Design review of an antibody Fv against a BrnT family toxin

The starting design is an antibody Fv that sits across the strands and helices of a BrnT family toxin from Chloroflexota. None of these binders has been made or assayed, so all structures and outcomes are computed.

Target: MKIEELEWDDQNIEHIAKHEVTPQEVEDVCFGLHISQRVGERRHVLSGQSSAGKYLNVVVERLGGQRFRPITAFEMSDNYKRTYKKRLRGKGGT

Starting design: VH: QVQLVQSGAEVKKPGASVKVSCKAFGYTFTDYTIHWVRQAPGQGLEWVGWIMPEVGLTNYAQKFQGRVTMTRDTSISTAYMELSRLRSDDTAVYYCARSDPPFSFFDDFPYWGQGTMVTVSS VL: DIQMTQSPSSVSASVGDRVTIACRASQSIINSLNWYQQRPGKAPQLLIYAASKLQSGVPSRFSGSGSGTDFTLTINSLQPEDFATYYCQQSSGDRATFGGGTKLEIK

This is the structural model for those sequences.
């Protein structure tokens, strides 16, 4: 999924900090290689790795065009990490 | 001890709505995803959707999209499922379940509420 | 949109028997497969997670195996309390799907 801009404020920065996730790690996933899926009307889950290799799910809400607001972010569970790795291999086989 | 306590049985007419509650005890409510699963009499388990209480993020099975609304009140550690435009085939026991691990979608459902019977009849 | 198919839909067995229940996913779920036991009038109880790992407090006569699309629950030396309905459930994404169930009845 193409993302050109993320909107940060004190609320969403504080929120992801509870999960030991930084804005830079969210940006690594959003602007890097990721798998996306829709969750609800305007929300998407982006699954990818930070530059340090941390496996993250990032939830974003579309604001319009290619501009998004991070809602939350957290590490992948063991099950989700396995599914993510499989999807990456399938994505590369297009 | 983790415990989920659901609201009592409901009897509704077709076209009405029902709201089932699920109160959580013995853990930090906002750390774990709550799922709703239903079971019609003599039938199997059917996943309805989940809510992440921390942010109110929801995801519904396609079958229920547009008829189900999941909400929560974090001040009383309670999740809600509301189903609208009820039909006779919505007659079922509705369960809430807490998934593991915390701060994630889910891997498994180790904790379940006792179930709430919803009967829809004319 | 992963479909889960259980077989058989019912099975009759005696105390002390060994029973095997099958579950098939419509696409690979690797090992993201759970098993639940449900006694009449009760909520489901988690038995097995990650295809083969026993939940705390579950007797060792229960075991799970398989990966990819084909999974099995095995109950060795059936006890009277094991007569219940068993469900598989996939957890390979952010949506859950249950199998149709297998009713285990006393012979």
């Amino acid at each position: 999924m193409k993302i050109e801009e993320l909107e940060w404020d004190d609320q969403n920065i504080e929120h992801i900090a509870k999960h030991e996730v930084t804005p830079q790690e969210v940006e690594d996933v959003c602007f890097g290689l990721h798998i996306s899926q829709r969750v609800g009307e305007r929300r998407h889950v982006l699954s990818g790795q930070s530059s340090a290799g941390k496996y993250l799910n990032v939830v974003v809400e579309r604001l319009g065009g290619q501009r998004f607001r991070p809602i939350t972010a957290f590490e992948m569970s063991d099950n989700y990490k396995r599914t993510y790795k499989k999807r990456l291999r399938g994505k590369g086989g297009t | 001890q983790v415990q989920l306590v659901q609201s009592g049985a409901e009897v509704k007419k077709p076209g009405a709505s029902v709201k089932v509650s699920c109160k959580a005890f013995g853990y930090t409510f906002t750390d774990y995803t709550i799922h709703w699963v239903r079971q019609a009499p003599g039938q199997g388990l059917e996943w309805v959707g989940w809510i992440m209480p921390e942010v109110g993020l929801t995801n519904y099975a396609q079958k229920f999209q547009g008829r189900v609304t999941m909400t929560r009140d974090t001040s009383i550690s309670t999740a809600y499922m509301e189903l609208s435009r009820l039909r006779s085939d919505d007659t079922a026991v509705y369960y809430c379940a807490r998934s593991d691990p915390p701060f994630s979608f889910f891997d498994d459902f180790p904790y379940w509420g006792q179930g709430t019977m919803v009967t829809v009849s004319s | 949109d992963i479909q889960m198919t259980q077989s058989p839909s019912s099975v009759s067995a005696s105390v002390g028997d060994r029973v095997t229940i099958a579950c098939r996913a419509s696409q690979s779920i690797i090992n993201s497969l759970n098993w639940y036991q449900q006694r009449p009038g009760k909520a489901p109880q988690l038995l097995i997670y990650a295809a083969s790992k026993l939940q705390s407090g579950v007797p060792s006569r229960f075991s799970g195996s398989g990966s990819g699309t084909d999974f099995t629950l095995t109950i060795n030396s059936l006890q009277p309390e094991d007569f219940a309905t068993y469900y598989c459930q996939q957890s390979s994404g952010d949506r859950a799907t249950f199998g149709g169930g297998t009713k285990l009845e006393i012979k």

The prefixes H: and L: mark the binder's heavy and light chains, each numbered sequentially, and target residues carry no prefix.

In CDR-H2, H:Leu57 rests on the strand residues Val39, Arg43 and Val59, while H:Glu54 reaches the helical His15 and His19. CDR-H3 sets H:Phe103 against His19 and H:Phe105 against Val45, Phe74 and Tyr80. The light chain follows the helix from Asn79 to Lys86. Each variant is built on, and compared with, the best design so far, called the parent.

1. H:F103I, H:F106N, H:D107E and H:D108P alter CDR-H3. H:Phe103 leans on His19, H:Phe106 grazes Ser77, H:Asp107 hydrogen-bonds to Ser77 and touches Asn79, and H:Asp108 has no lasting contact. The variant is far less likely to bind, by the model. It has no reliable placement, and the loss cannot be traced to one swap.

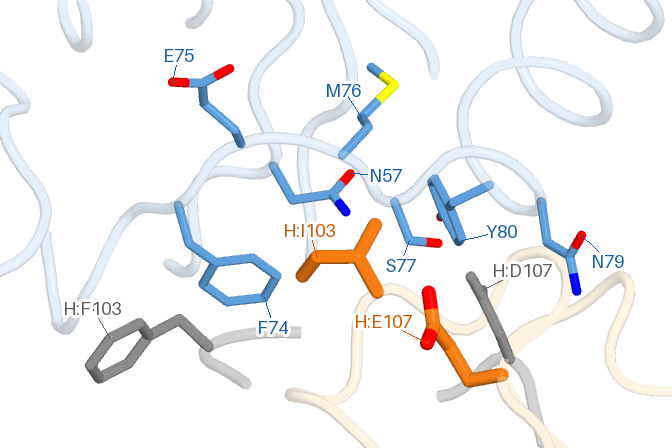
H:F103I and H:D107E are overlaid on the parent's pose near Phe74, Ser77 and Asn79, with old side chains gray, new ones orange and target residues blue. Only one of the repeated predictions is pictured each time, with dashes for its possible hydrogen bonds; the text goes by what most predictions agree on, which may be fewer bonds.

2. H:P101T replaces a proline lying against Ser77, and L:S92Y a serine with a backbone hydrogen bond to Thr83. Predicted affinity decreases sharply, leaving the pose uncertain. Losing the proline may loosen CDR-H3, though this pair does not separate the two effects.

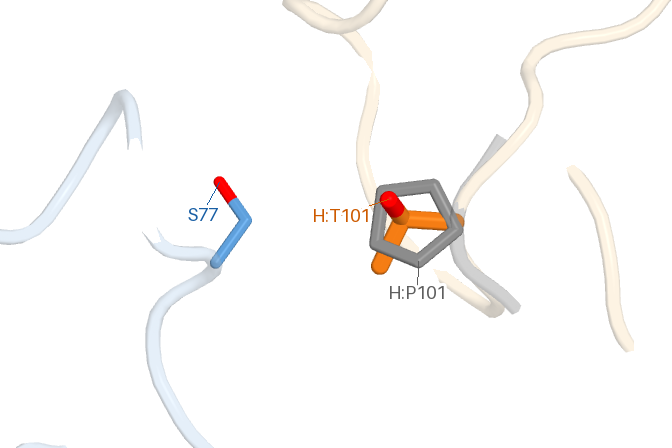
H:P101T appears beside Ser77, laid onto the parent's pose.

3. H:L57F changes the leucine on Val39, Arg43 and Val59, and L:S28Y a serine with a backbone hydrogen bond to Lys86. The pair is predicted to weaken binding. The tyrosine keeps that bond and also leans on Lys86. The phenylalanine retains Val39 but trades Arg43 and Val59 for Val45, suggesting that a flat ring fits this patch less well than leucine.

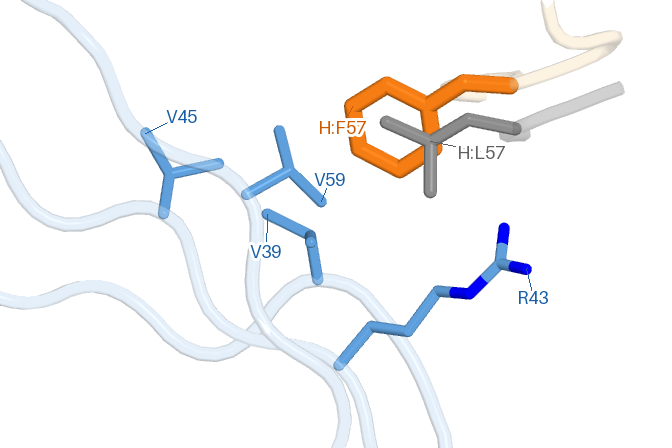
H:L57F is shown with Val39, Arg43, Val45 and Val59.

4. H:F103L and H:D107T exchange the ring against His19 and the carboxylate hydrogen-bonded to Ser77. The modelled interaction gets much weaker, with no dependable new contacts. Lost aromatic packing, a poorer hydrogen-bond acceptor, or both could be responsible.

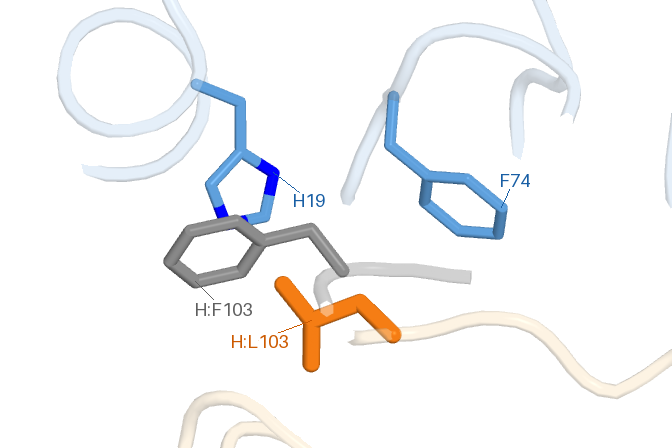
H:F103L is superimposed on the parent's pose beside His19 and Phe74.

5. H:E54Y replaces the glutamate that touches His15 and hydrogen-bonds to His19, while H:S104D replaces a serine skimming Phe74 and Ser77. This variant is predicted to bind far more weakly and cannot be placed with confidence. Tyrosine may not reproduce the glutamate's bond, and an aspartate near Phe74 may be costly to shield from water.

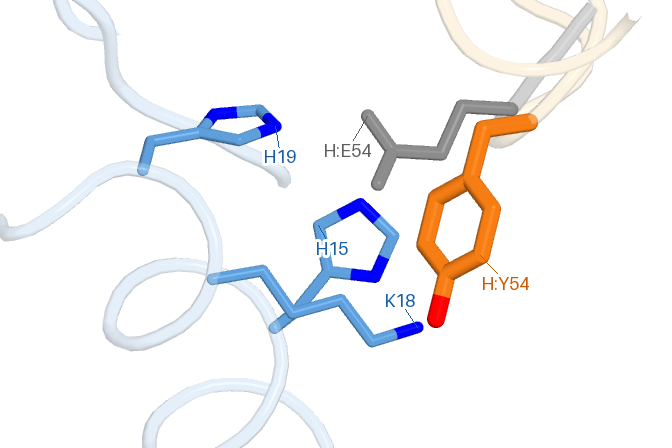
H:E54Y is overlaid on the parent's pose with His15, Lys18 and His19.

6. H:E54D and H:S104H revisit the same glutamate at the histidines and the same serine near Phe74 and Ser77. Predicted affinity decreases steeply, and no clear pose emerges. Aspartate keeps the charge but is one carbon shorter, so reach may matter, although the bulk of the new histidine could equally be the cause.

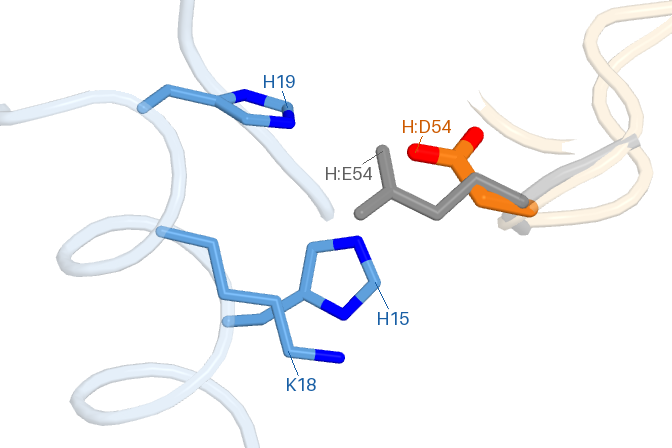
H:E54D is drawn on the parent's pose near His15, Lys18 and His19.

7. H:S104W and L:S32Q enlarge two serines, the first brushing Phe74 and Ser77, the second Asn79 and Thr83. By the model, the variant is much less likely to bind. Its placement is unresolved, but one or both sites may lack room for a large side chain.

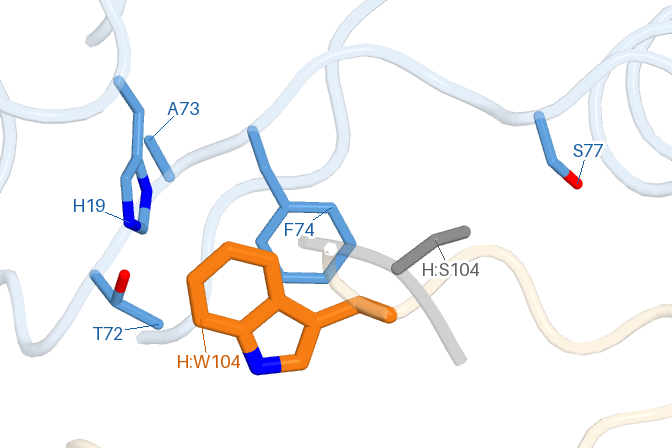
H:S104W is laid onto the parent's pose near His19, Phe74 and Ser77.

8. H:D100R reverses a charge that has no stable target contact, and L:S92Y replaces the serine with a backbone bond to Thr83. The modelled interaction gets stronger, and this variant becomes the parent. L:Tyr92 lies against Thr83 and makes a backbone hydrogen bond with Arg87. H:Phe106 takes over Tyr80 from H:Phe105, while H:Asp107 and L:Ser91 lose contacts with Asn79. The ring may cover the helix better, but the arginine, still without a target partner, could contribute indirectly. Since L:S92Y is tolerated here, H:P101T looks the likelier liability in variant 2.

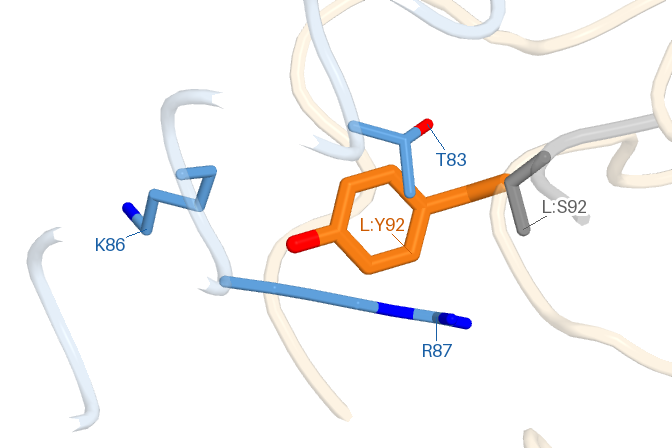
L:S92Y is shown with Thr83, Lys86 and Arg87.

9. H:T58V changes a threonine that grazes Val39, and H:F103L the ring now touching His19 and Phe74. Together they are predicted to weaken binding greatly. The valine makes no lasting contact and the leucine keeps both partners, so the contacts do not explain so large a loss. Leucine's inability to stack like an aromatic ring is one possible reason.

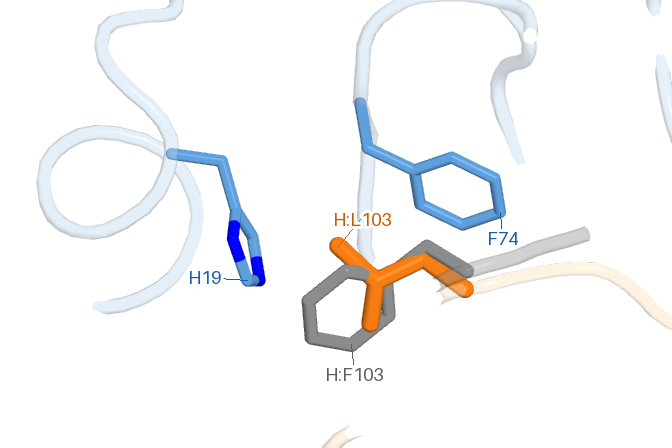
H:F103L appears with His19 and Phe74.

10. H:S99I changes a serine with no regular target partner, and L:D94L an aspartate now salt-bridged to Arg87. Predicted affinity increases, and both swaps pass into the parent. L:Leu94 rests against Gln37, H:Phe105 gains Asn57, H:Asp107 regains Asn79, and H:Phe106 leaves Tyr80. Nonpolar packing on the strand may be worth more than the salt bridge, though the isoleucine could help shape CDR-H3 without engaging the target.

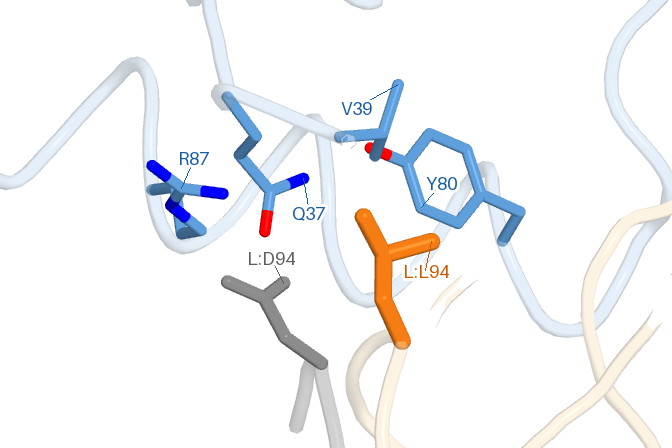
L:D94L is shown among Gln37, Val39, Tyr80 and Arg87.

11. H:F103N replaces the ring on His19 and Phe74, and L:N31R an asparagine hydrogen-bonded to Arg82. The variant is predicted to bind much more weakly, with no trustworthy pose. Plausible causes are the missing aromatic surface and repulsion between the new arginine and Arg82.

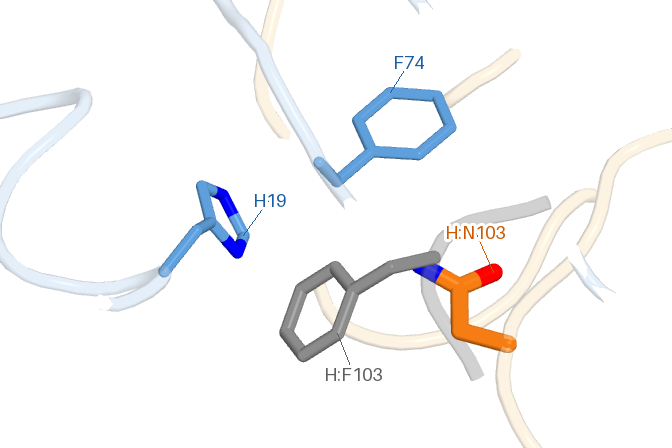
H:F103N is overlaid on the parent's pose beside His19 and Phe74.

12. L:S32E changes a serine now hydrogen-bonded to Asn79, and L:L94N the leucine against Gln37. The modelled interaction gets far weaker. Yet the glutamate hydrogen-bonds to Thr83, and the asparagine both touches and hydrogen-bonds to Gln37. Contacts alone do not account for this; perhaps the new bonds fail to repay the cost of taking polar groups out of water.

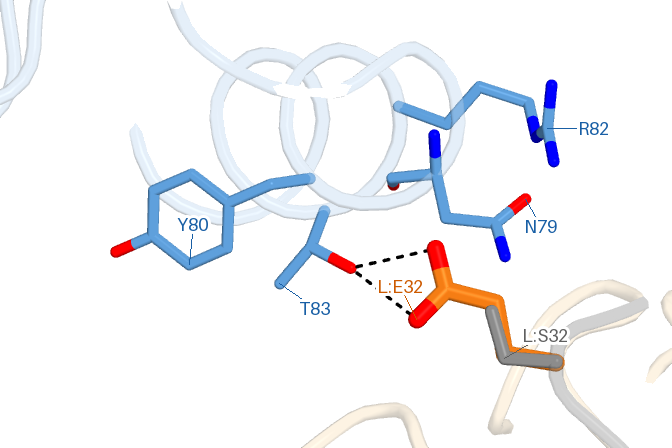
L:S32E is drawn with Asn79, Tyr80, Arg82 and Thr83.

13. H:E54R and H:D107H replace two acidic residues, one now hydrogen-bonded to His15 and His19, the other resting on Asn79. Binding becomes far less likely, by the model, and the pose is undetermined. Arginine's side chain donates hydrogen bonds where glutamate's accepts them, which may suit the histidines poorly, but neither swap is isolated.

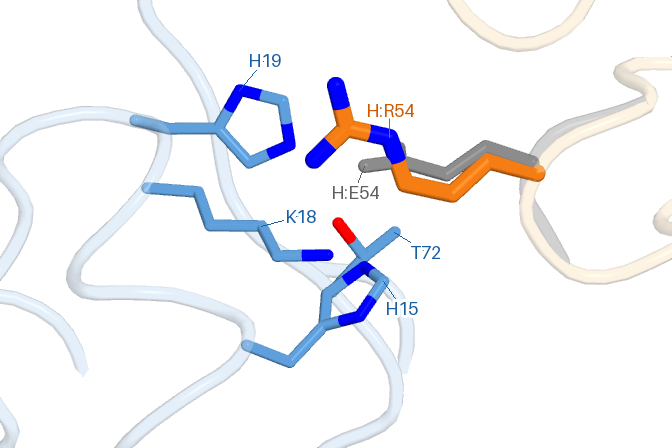
H:E54R is superimposed on the parent's pose near His15, Lys18, His19 and Thr72.

14. H:L57Y changes the leucine on Val39, Arg43 and Val59, and H:F105Y the ring on Val45, Asn57 and Phe74. Predicted affinity decreases greatly, with no convincing placement. Both swaps bring hydroxyls toward a valine-rich surface that probably prefers nonpolar partners, and the first also adds bulk.

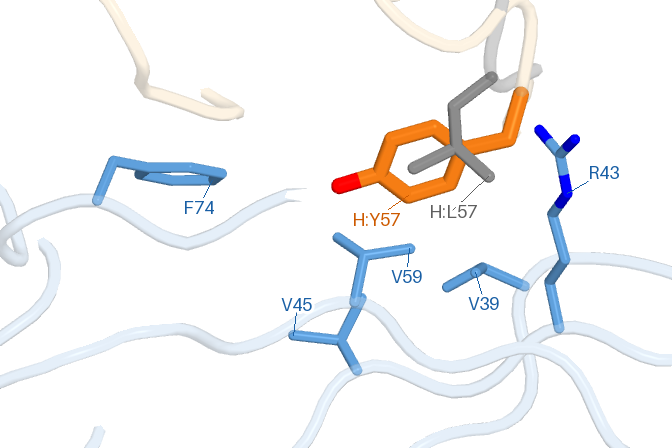
H:L57Y is laid onto the parent's pose near Val39, Arg43, Val45 and Val59.

15. H:I99V, H:D108P, L:S91D and L:Y92F come together. Neither heavy-chain residue steadily touches the target, while L:Ser91 has a backbone hydrogen bond to Asn79 and L:Tyr92 lies against Thr83 and Lys86. The variant is predicted to bind more tightly and becomes the parent. L:Phe92 meets Thr83 and Arg87, and L:Asp91 only brushes Asn79. H:Phe106 gains Gln37 and Tyr80, and H:Asn59 gains Val39, while some packing against Asn57, Asn79 and Arg82 is lost. The valine and proline, still without steady contacts, may help set the shape of CDR-H3, but no swap can take sole credit.

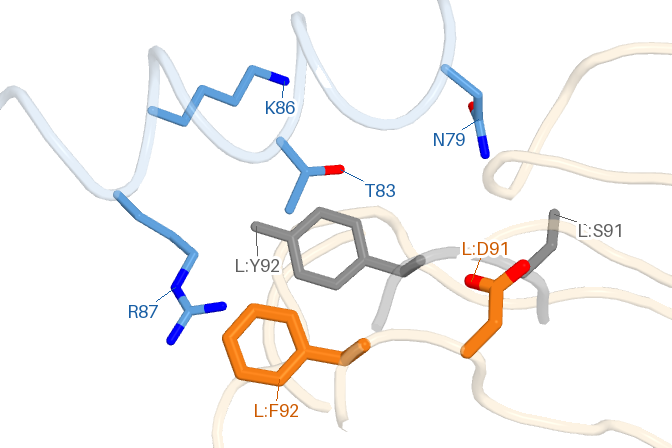
L:Y92F and L:S91D are shown with Asn79, Thr83, Lys86 and Arg87.

Variant 15 is the best overall and is predicted to bind far more tightly than the start, with a confidently modelled interface. It carries H:S99V, H:D100R, H:D108P, L:S91D, L:S92F and L:D94L.

Final design: VH: QVQLVQSGAEVKKPGASVKVSCKAFGYTFTDYTIHWVRQAPGQGLEWVGWIMPEVGLTNYAQKFQGRVTMTRDTSISTAYMELSRLRSDDTAVYYCARVRPPFSFFDPFPYWGQGTMVTVSS VL: DIQMTQSPSSVSASVGDRVTIACRASQSIINSLNWYQQRPGKAPQLLIYAASKLQSGVPSRFSGSGSGTDFTLTINSLQPEDFATYYCQQDFGLRATFGGGTKLEIK

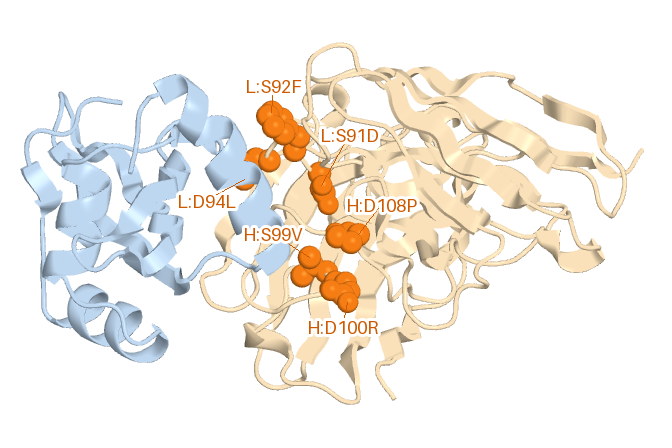
The final complex is shown with the target pale blue, the binder pale orange and side chains that differ from the start as orange spheres.

The predictions favor nonpolar cover for this target's strands: H:Leu57 on Val39, Arg43 and Val59, H:Phe105 on Val45, Val59 and Phe74, and L:Leu94 on Gln37, Val39 and Val45. Aromatic rings extend that cover to the helices, with H:Phe103 at His19 and Phe74, H:Phe106 at Gln37 and Tyr80, and L:Phe92 at Thr83 and Arg87. The favored designs also keep two acidic hydrogen-bond partners, H:Glu54 for His19 and H:Asp107 for Ser77 and Asn79, along with H:Pro101 against Ser77.

The predictions disfavor variants that remove the ring of H:Phe103, replace either of those acids even conservatively, put an aromatic residue in place of H:Leu57, or enlarge H:Ser104 or L:Ser32. Because every variant combines swaps, each of these position-by-position preferences remains an inference.